# Substitutions in an antibody Fv against a cyanobacterial TIGR03792 family protein

Target, a TIGR03792 family protein from Cyanobacteriota: MVIEWLTFEMAPEHRERFIQADTEIWTAALSQYSGFVSKEIWIDPARENQVTAVIRWSTREAWKSIPGDALEPVAQRFNQALEFDYEMVESREFQVRRFPTTT

Starting antibody Fv: VH: QVQLVQSGAEVKKPGASVKVSCKASGYTDDYYSMHWVRQAPGQGLEWMGRISLSNGITKYAPRLQDRVTMTRDTSTSTVYMELSSLRSEDTAVYYCARSRNGRISYWGQGTTVTVSS VL: DVVMTQSPLSLPVTLGQPASISCKSSQSPSSTYAIGNFNWFQQRPGQSPRRLIYWVSTRDSGVPDRFSGSGSGTDFTLKISRVEAEDVGVYYCMQEGLDHDTFGQGTRLEIK

Predicted complex (target, then binder):
Amino acid sequence: MVIEWLTFEMAPEHRERFIQADTEIWTAALSQYSGFVSKEIWIDPARENQVTAVIRWSTREAWKSIPGDALEPVAQRFNQALEFDYEMVESREFQVRRFPTTT
Amino acid sequence: QVQLVQSGAEVKKPGASVKVSCKASGYTDDYYSMHWVRQAPGQGLEWMGRISLSNGITKYAPRLQDRVTMTRDTSTSTVYMELSSLRSEDTAVYYCARSRNGRISYWGQGTTVTVSS
Amino acid sequence: DVVMTQSPLSLPVTLGQPASISCKSSQSPSSTYAIGNFNWFQQRPGQSPRRLIYWVSTRDSGVPDRFSGSGSGTDFTLKISRVEAEDVGVYYCMQEGLDHDTFGQGTRLEIK
């Protein structure tokens, strides 16, 4: 399992619209792929202008094999839905090294 | 409408420093980055770095990181680029450019910096 | 670091004919949301650069529809369907990264 960890910045008044558009456009599109496991949106209470997306992929191969030309229209639709500036300020990849204890 | 106005042309000697300003107007929030791009005579565009207006965090081109410093004054919506230890190859037009949707979009008019003995 | 390679570097074109400029990146985007962090800029003689295309294929405001961008992965193309006299200038591709951005060398478009 691989974690895609992304942090974005924008004006605080636009944060909720960003999260809504992300859910409706990015999450909806990515959830169609079999390698997609889950996605969470995290808010740092001390940093009102930040949104963190945490995407869990089953394998790095399943994540990286999604064709760029399949995702390009999703990115365009997302950016066209937003009428404000935002920036990606962090992008990290983690490999899950230790899984939760099985029951 | 966003407008970027840069400081005037500068003539410097080798070994000196130059500080170029870029003032943004027509937009009121500070949640964007300002980029600096330079162009030597007859040459292509070279990205120098960026500064976040909101938190002052900088990213510099590895080739320049030892000599470039970018700062901001959020009260005046102004950013500064300072290049030290000037050489003749630093002769260029220096542009500020503002991001929109994480993308370089608006450009200043350019500032000519000439380094000559 | 990322290297952006443009082809051709010089492009003489007859008025009214199509033009095509290729750009190749040495690296693919590092994250899902970074797909399409690829742009085209135009610099007319004596002017500041202006953005033509962002997100690979989206025309900026006020850019004529004779300009189109395409590509994916590491291979990108700018096309002008019918070259006009006002299209003379240098065209730059650029890939935006998290830590730094990279321009191509530029393609000089001239009317022959």

Numbering is sequential along each chain and follows no antibody scheme. Binder residues are marked heavy or light, and all others belong to the target. Every structure and outcome here was computed, and none was checked by experiment.

The site had an acidic side, where Glu9, Asp85 and Glu87 met the heavy chain. On the other side, light CDR-L1 reached a hydrophobic pocket formed by Leu6, Phe8, Trp26 and Met88, with Asp22 and Lys39 as polar partners. The light chain also lay along a helix bearing Leu71, Glu72, Gln76 and Asn79.

Each design was made from the best sequence so far, called the parent, and compared with it. The starting Fv was the parent at the outset, and substitutions were carried forward only where stated.

1. Heavy Ser33 to Asn, heavy Asn55 to Val and light Leu98 to Val together reduced predicted binding. Heavy Asn33 preserved the hydrogen bond to Glu87, and light Val98 in CDR-L3 still lay against Glu90 and Ser91. In CDR-H2, the nonpolar heavy Val55 gave up a hydrogen bond to Glu9. That loss may have mattered, although heavy Ser52 and heavy Ser54 formed new bonds to the same glutamate.

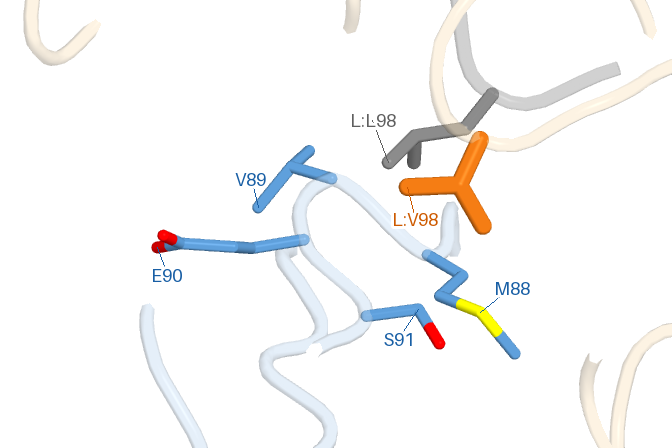
Light Leu98 to Val, with the old side chain gray, the new one orange, and target Met88, Val89, Glu90 and Ser91 blue. These views use one predicted model apiece and draw its polar contacts as dashes; the text counts only contacts that most of the models share.

2. Heavy Tyr31 to Trp, light Ser30 to Trp, light Trp55 to Leu and light Ser57 to Thr were disfavored by the calculation. Heavy Trp31 covered the same surface as the tyrosine, around Met10 and Pro12, and both CDR-L2 replacements kept their hydrogen bonds to Gln76. Light Trp30 exchanged a backbone hydrogen bond to Lys64 for contact with Met88 and Ser91. With so much preserved, the cause was unclear.

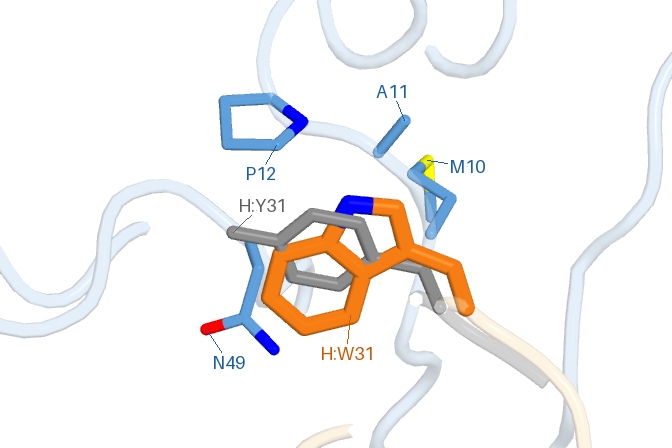
Heavy Tyr31 to Trp beside target Met10, Ala11, Pro12 and Asn49.

3. With heavy Ser33 to Asp, heavy Asn101 to Met and heavy Gly102 to Arg, the Fv was far less likely to bind, by the model. No reliable complex emerged. In the parent, these positions had formed hydrogen bonds to Glu87, Asp85 and Tyr86 respectively, the CDR-H3 pair through the backbone. An aspartate may have repelled Glu87, and an arginine may have crowded the close approach that glycine allowed.

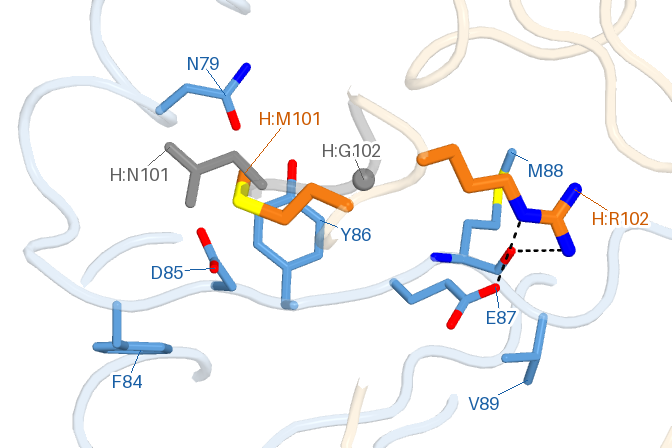
Heavy Asn101 to Met and heavy Gly102 to Arg, with target Asn79 and Phe84 through Val89.

4. The design carrying heavy Tyr31 to Thr, heavy Ser33 to Asn and heavy Ser54 to Thr was inferior by the score. The short heavy Thr31 in CDR-H1 no longer reached Met10, Ala11, Pro12 or Asn49, while the other replacements behaved much as before. Heavy Asn55 also lost its hydrogen bond to Glu9, and heavy Arg98 its salt bridge with Asp85. These uncompensated losses probably explained the decline.

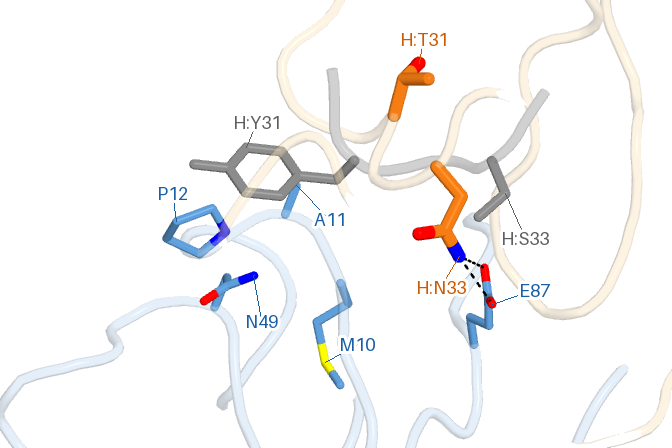
Heavy Tyr31 to Thr and heavy Ser33 to Asn, with target Met10, Pro12, Asn49 and Glu87.

5. Heavy Arg98 to Gly, light Pro29 to Arg and light Ser31 to Arg were expected to hurt badly. The Fv could not be placed with confidence, so any explanation was tentative. Glycine removed the charge that had paired with Asp85. The arginines put long, charged side chains into CDR-L1, where smaller residues had only grazed the target, and could have disturbed that loop.

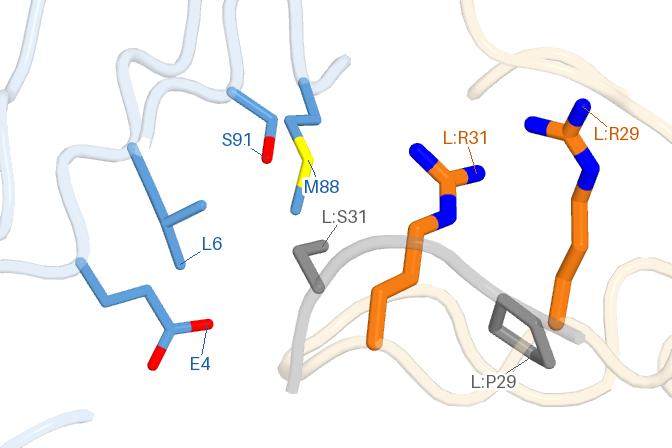
Light Ser31 to Arg and light Pro29 to Arg, with target Glu4, Leu6, Met88 and Ser91.

6. Heavy Tyr27 to Lys, heavy Arg100 to Tyr, light Ser30 to Gln and light Val56 to Ala left predicted binding essentially unchanged. Heavy Lys27 stayed outside the interface, heavy Tyr100 rested on Asp85 as the arginine had, and light Ala56 loosened the contact with Glu72. Light Gln30 kept the bond to Lys64, a backbone interaction that needed no serine hydroxyl. The parent was retained.

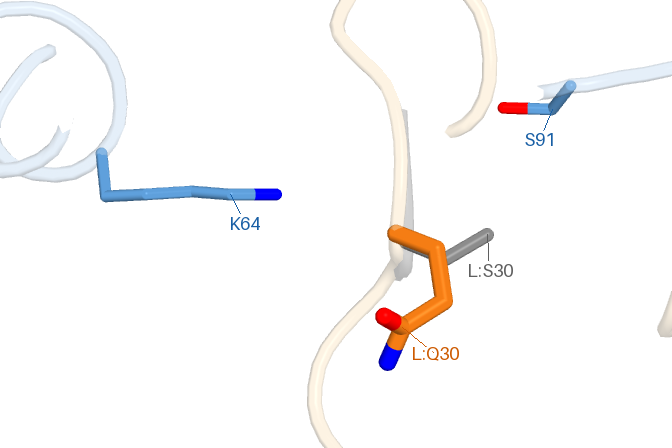
Light Ser30 to Gln near target Lys64 and Ser91.

7. After light Thr32 to Asn, light Trp55 to Pro and light Ser57 to Glu, predicted binding was reduced. The threonine had bonded to Glu4 and Trp63 while touching Trp26 and Leu30, a mixed setting suited to its hydroxyl and methyl groups. Asparagine met only Leu71, though light Ser31 picked up a bond to Glu4. Both CDR-L2 positions lost their hydrogen bonds to Gln76, so either loop could have been responsible.

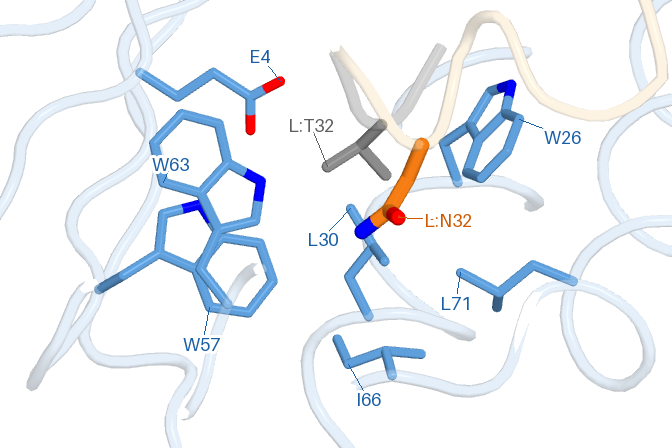
Light Thr32 to Asn among target Glu4, Trp26, Leu30, Trp63 and Leu71.

8. Heavy Ser52 to Asp, heavy Asn55 to Leu and heavy Ser99 to Glu made a design less likely to bind, by the model. Heavy Asp52 brought a negative charge close to Glu9 and Glu87, which probably caused repulsion. Heavy Leu55 leaned against Glu9 but could not replace the asparagine's hydrogen bond. Heavy Glu99 found no lasting partner, whereas the serine had brushed Asp85.

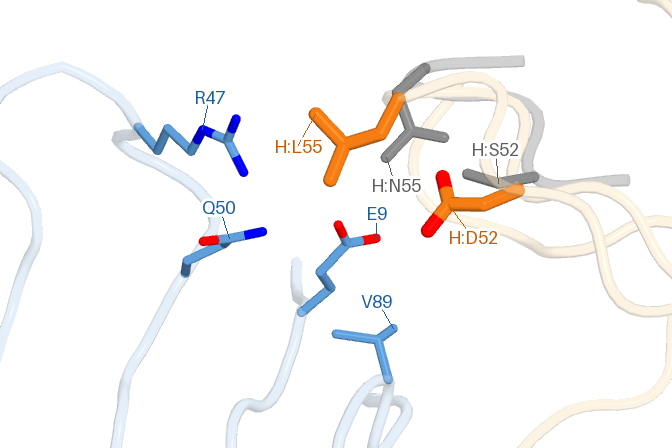
Heavy Asn55 to Leu and heavy Ser52 to Asp, with target Glu9, Arg47, Gln50 and Val89.

9. The combination of heavy Arg100 to Asn, light Pro29 to Asp, light Tyr33 to Trp and light Ser57 to Leu was disfavored by the calculation. Light Trp33 still met Leu6, Phe8 and Met88, but lost Trp26 and the tyrosine's hydrogen bonds to Asp22 and Lys39. Light Leu57 likewise traded a bond to Gln76 for simple contact. Nonpolar bulk appeared to be a poor replacement for these hydroxyl groups.

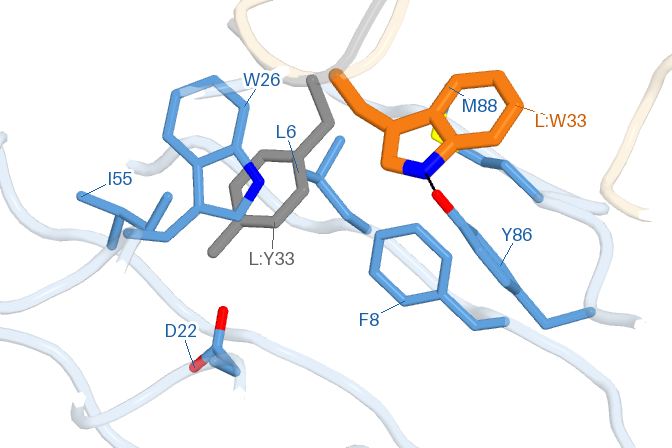
Light Tyr33 to Trp among target Leu6, Phe8, Asp22, Trp26, Tyr86 and Met88.

10. Heavy Asn101 to Gly, light Ile35 to Pro and light Thr58 to Asn were expected to hurt. Heavy Gly101 lacked the backbone hydrogen bond to Asp85 in this complex, and light Asn58 lost a marginal contact. On the helix, light Pro35 kept Leu71 and gained Ala75 but left Gly68 and Glu72. Proline may also have constrained CDR-L1, although no single cause was isolated.

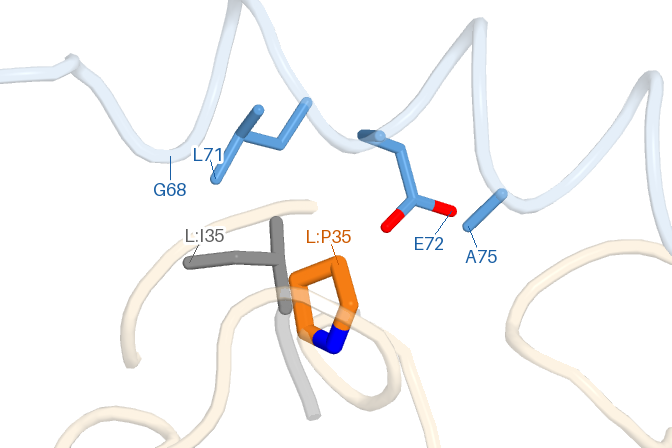
Light Ile35 to Pro beside target Gly68, Leu71, Glu72 and Ala75.

11. Heavy Ser54 to Asn, light Thr32 to Tyr and light Gly36 to Arg gave a design inferior by the score. Light Tyr32 merely rested against Glu4, without the threonine's hydrogen bonds, and its neighbors lost their hold on Lys64, Gly68 and Leu71. A new bond from light Arg36 to Tyr86 and a salt bridge from heavy Arg100 to Asp85 did not compensate. The added bulk plausibly displaced CDR-L1.

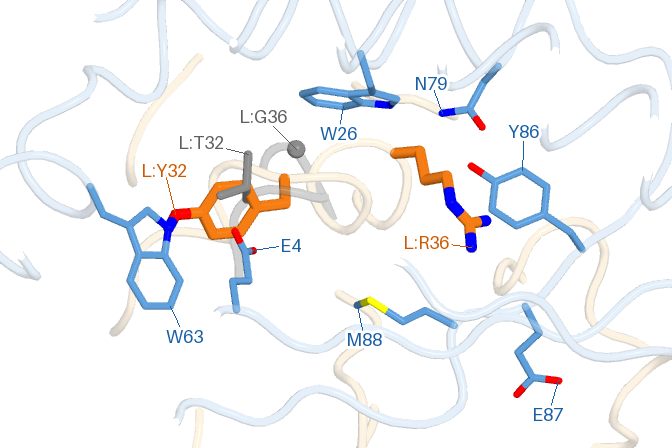
Light Thr32 to Tyr and light Gly36 to Arg, with target Glu4, Trp26, Trp63 and Tyr86.

12. With heavy Tyr31 to Asp, heavy Ile57 to Arg, heavy Asn101 to Gly and light Ile35 to Val, predicted binding was improved, and this design became the parent. Where isoleucine had made no lasting contact, heavy Arg57 in CDR-H2 formed salt bridges with Glu9 and Glu87 and lay on Val89. Heavy Asp31 left the tyrosine's patch to bond with His14 and touch Phe84. Heavy Gly101 this time kept the backbone bond to Asp85, and light Val35 held Leu71 and Glu72. Complementing the glutamates was a plausible source of the gain, though it was not tested alone, and heavy Arg98 lost its salt bridge.

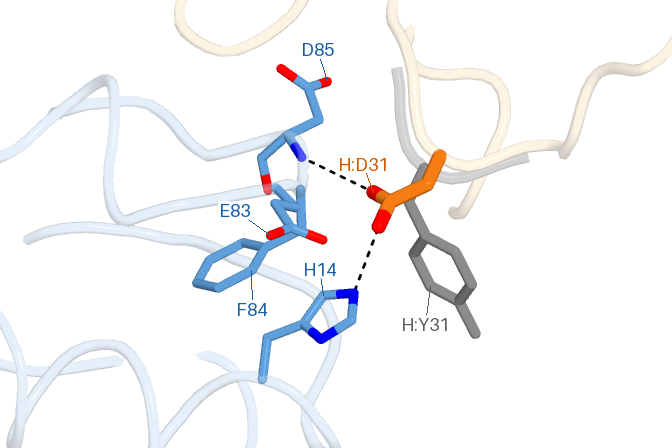
Heavy Tyr31 to Asp near target His14, Glu83, Phe84 and Asp85, with the old binder laid onto the new pose.

13. Heavy Ser99 to Leu, light Gly36 to Asn and light Val56 to Ile were favored by the calculation and passed into the parent. Light Asn36 reached Ala75, where glycine had only skimmed Glu72, and light Ile56 maintained the contact with Glu72. Heavy Leu99 had no persistent partner, but heavy Arg98 regained its salt bridge with Asp85 as heavy Ser33 released that residue. Fuller coverage of the helix may have contributed.

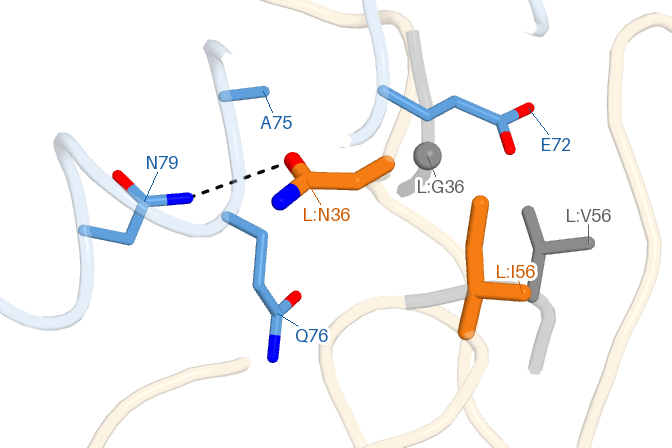
Light Gly36 to Asn and light Val56 to Ile along target Glu72, Ala75, Gln76 and Asn79.

14. Heavy Arg57 to Tyr, light Ser31 to Lys, light Thr32 to Arg and light Trp55 to Thr sharply reduced predicted binding. No dependable pose was found. The substitutions removed the charge paired with Glu9 and the ring lying on Asn79 and Gln80. They also put long cations where small residues had fitted against Leu6, Met88 and Glu4. Any of these changes could have unseated the Fv.

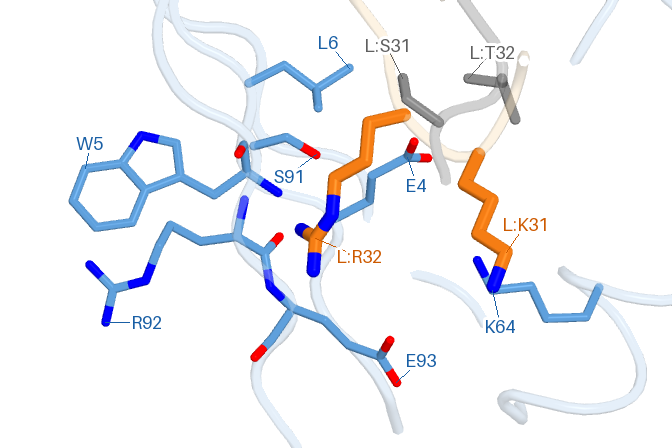
Light Thr32 to Arg and light Ser31 to Lys, laid onto the earlier design's pose near target Glu4, Leu6, Lys64 and Ser91.

15. An Fv with heavy Asp29 to Phe, heavy Asp30 to Thr, heavy Gly102 to Ser and light Leu98 to Ile was less likely to bind, by the model. The substituted heavy positions had little or no target contact before or after, and light Ile98 lost only Glu90. At Asp85, backbone bonds from CDR-H1 replaced the salt bridge from heavy Arg98. These exchanges did not clearly account for the result.

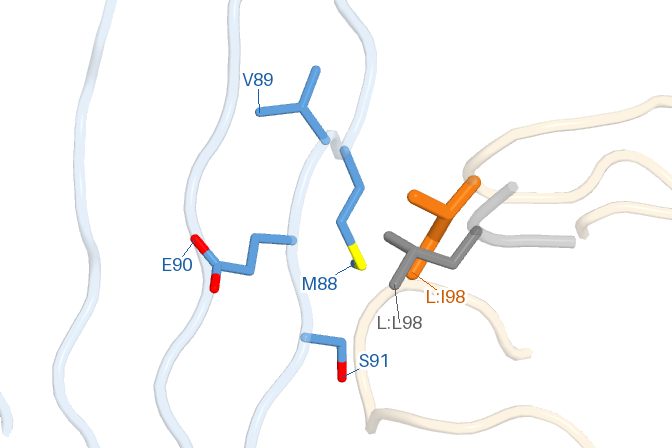
Light Leu98 to Ile beside target Met88, Val89, Glu90 and Ser91.

16. Heavy Arg98 to Gln, heavy Arg100 to Phe and light Tyr33 to Phe were strongly disfavored by the calculation. The pose became too uncertain to interpret. In the parent, the arginines had formed salt bridges with Asp85 and Glu87, and the tyrosine had bonded to Asp22 and Lys39. Removing the charges and the hydroxyl together probably weakened both sides of the modelled interface.

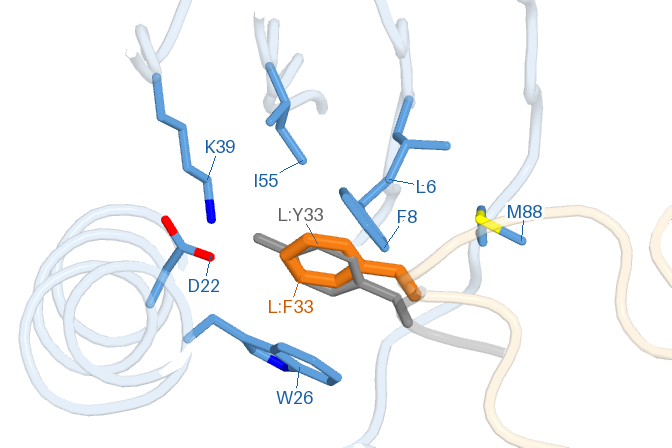
Light Tyr33 to Phe, with target Leu6, Phe8, Asp22, Trp26 and Lys39.

17. Heavy Ser33 to Thr, heavy Arg100 to Asn and light Tyr33 to Asp were expected to hurt greatly. The heavy positions lost their hydrogen bond and salt bridge to Glu87. Light Asp33 paired with Lys39, but its charge sat close to Asp22 and among Leu6, Phe8 and Trp26, probably a costly setting for a carboxylate. The pose shifted, and CDR-L1 lost contacts with Leu71 and Met88.

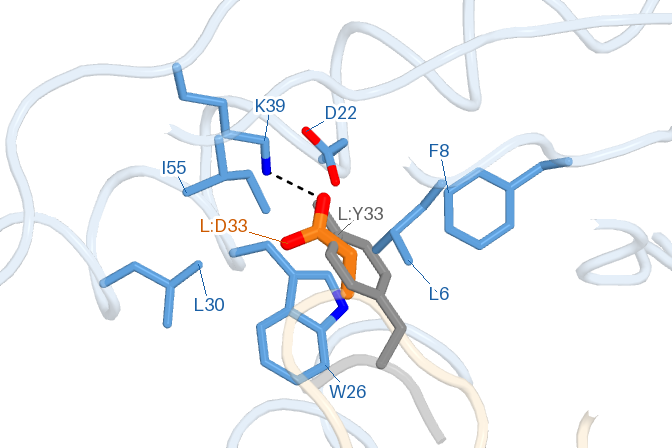
Light Tyr33 to Asp among target Leu6, Phe8, Asp22, Trp26 and Lys39.

18. The design with heavy Asp29 to Phe, heavy Ser52 to Leu and heavy Asn55 to Ser was superior by the score and replaced the parent. Heavy Leu52 lay across Glu9, Asp85, Tyr86 and Glu87, apparently filling space that serine had left empty, without the charge of the aspartate tried earlier. Heavy Ser55 turned a faint contact with Glu9 into a hydrogen bond, while heavy Phe29 stayed off the target. Heavy Asp31 gained a backbone bond with Asp85, although it neared the like charge of Glu13 and heavy Arg98 again lost its salt bridge.

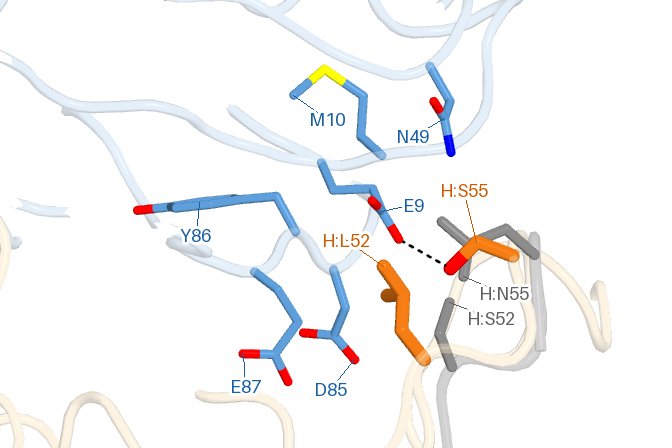
Heavy Ser52 to Leu and heavy Asn55 to Ser near target Glu9, Asp85, Tyr86 and Glu87, with the old binder laid onto the new pose.

Design 18, which included the substitutions of designs 12 and 13, was the best overall. Its interface was modelled with confidence, and its predicted binding was greatly improved over the start.

Final Fv: VH: QVQLVQSGAEVKKPGASVKVSCKASGYTFDDYSMHWVRQAPGQGLEWMGRILLSSGRTKYAPRLQDRVTMTRDTSTSTVYMELSSLRSEDTAVYYCARLRGGRISYWGQGTTVTVSS VL: DVVMTQSPLSLPVTLGQPASISCKSSQSPSSTYAVNNFNWFQQRPGQSPRRLIYWISTRDSGVPDRFSGSGSGTDFTLKISRVEAEDVGVYYCMQEGLDHDTFGQGTRLEIK

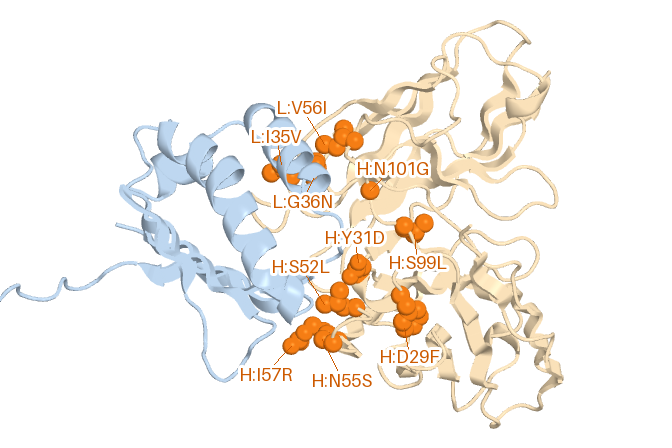
The whole final complex, with the target pale blue, the binder pale orange and the side chains that differ from the start as orange spheres.

On the acidic side of this target, the predictions favored cations and hydrogen bond donors around a nonpolar filler. In the final complex, heavy Arg57 paired with Glu9, heavy Arg50 and heavy Lys59 with Glu87, and heavy Arg100 with Asp85. Heavy Leu52 supplied the packing, the small polar heavy Ser55 bonded to Glu9, and heavy Asp31 engaged His14 and the Asp85 backbone.

In the pocket, the predictions favored light Tyr33, whose ring suited the hydrophobic lining and whose hydroxyl suited Asp22 and Lys39, with the compact light Ser31 and light Thr32 beside it. Along the helix they favored nonpolar coverage by light Val35, light Trp55 and light Ile56.

The changes to avoid were an acid at heavy position 33 or 52, a nonpolar residue at heavy position 55, and replacement of light Thr32, light Tyr33, light Trp55 or heavy Gly102. Both designs lacking heavy Arg98 also fared very poorly, although its salt bridge came and went among the favored designs. Since substitutions were always made in groups, each of these preferences remained an inference.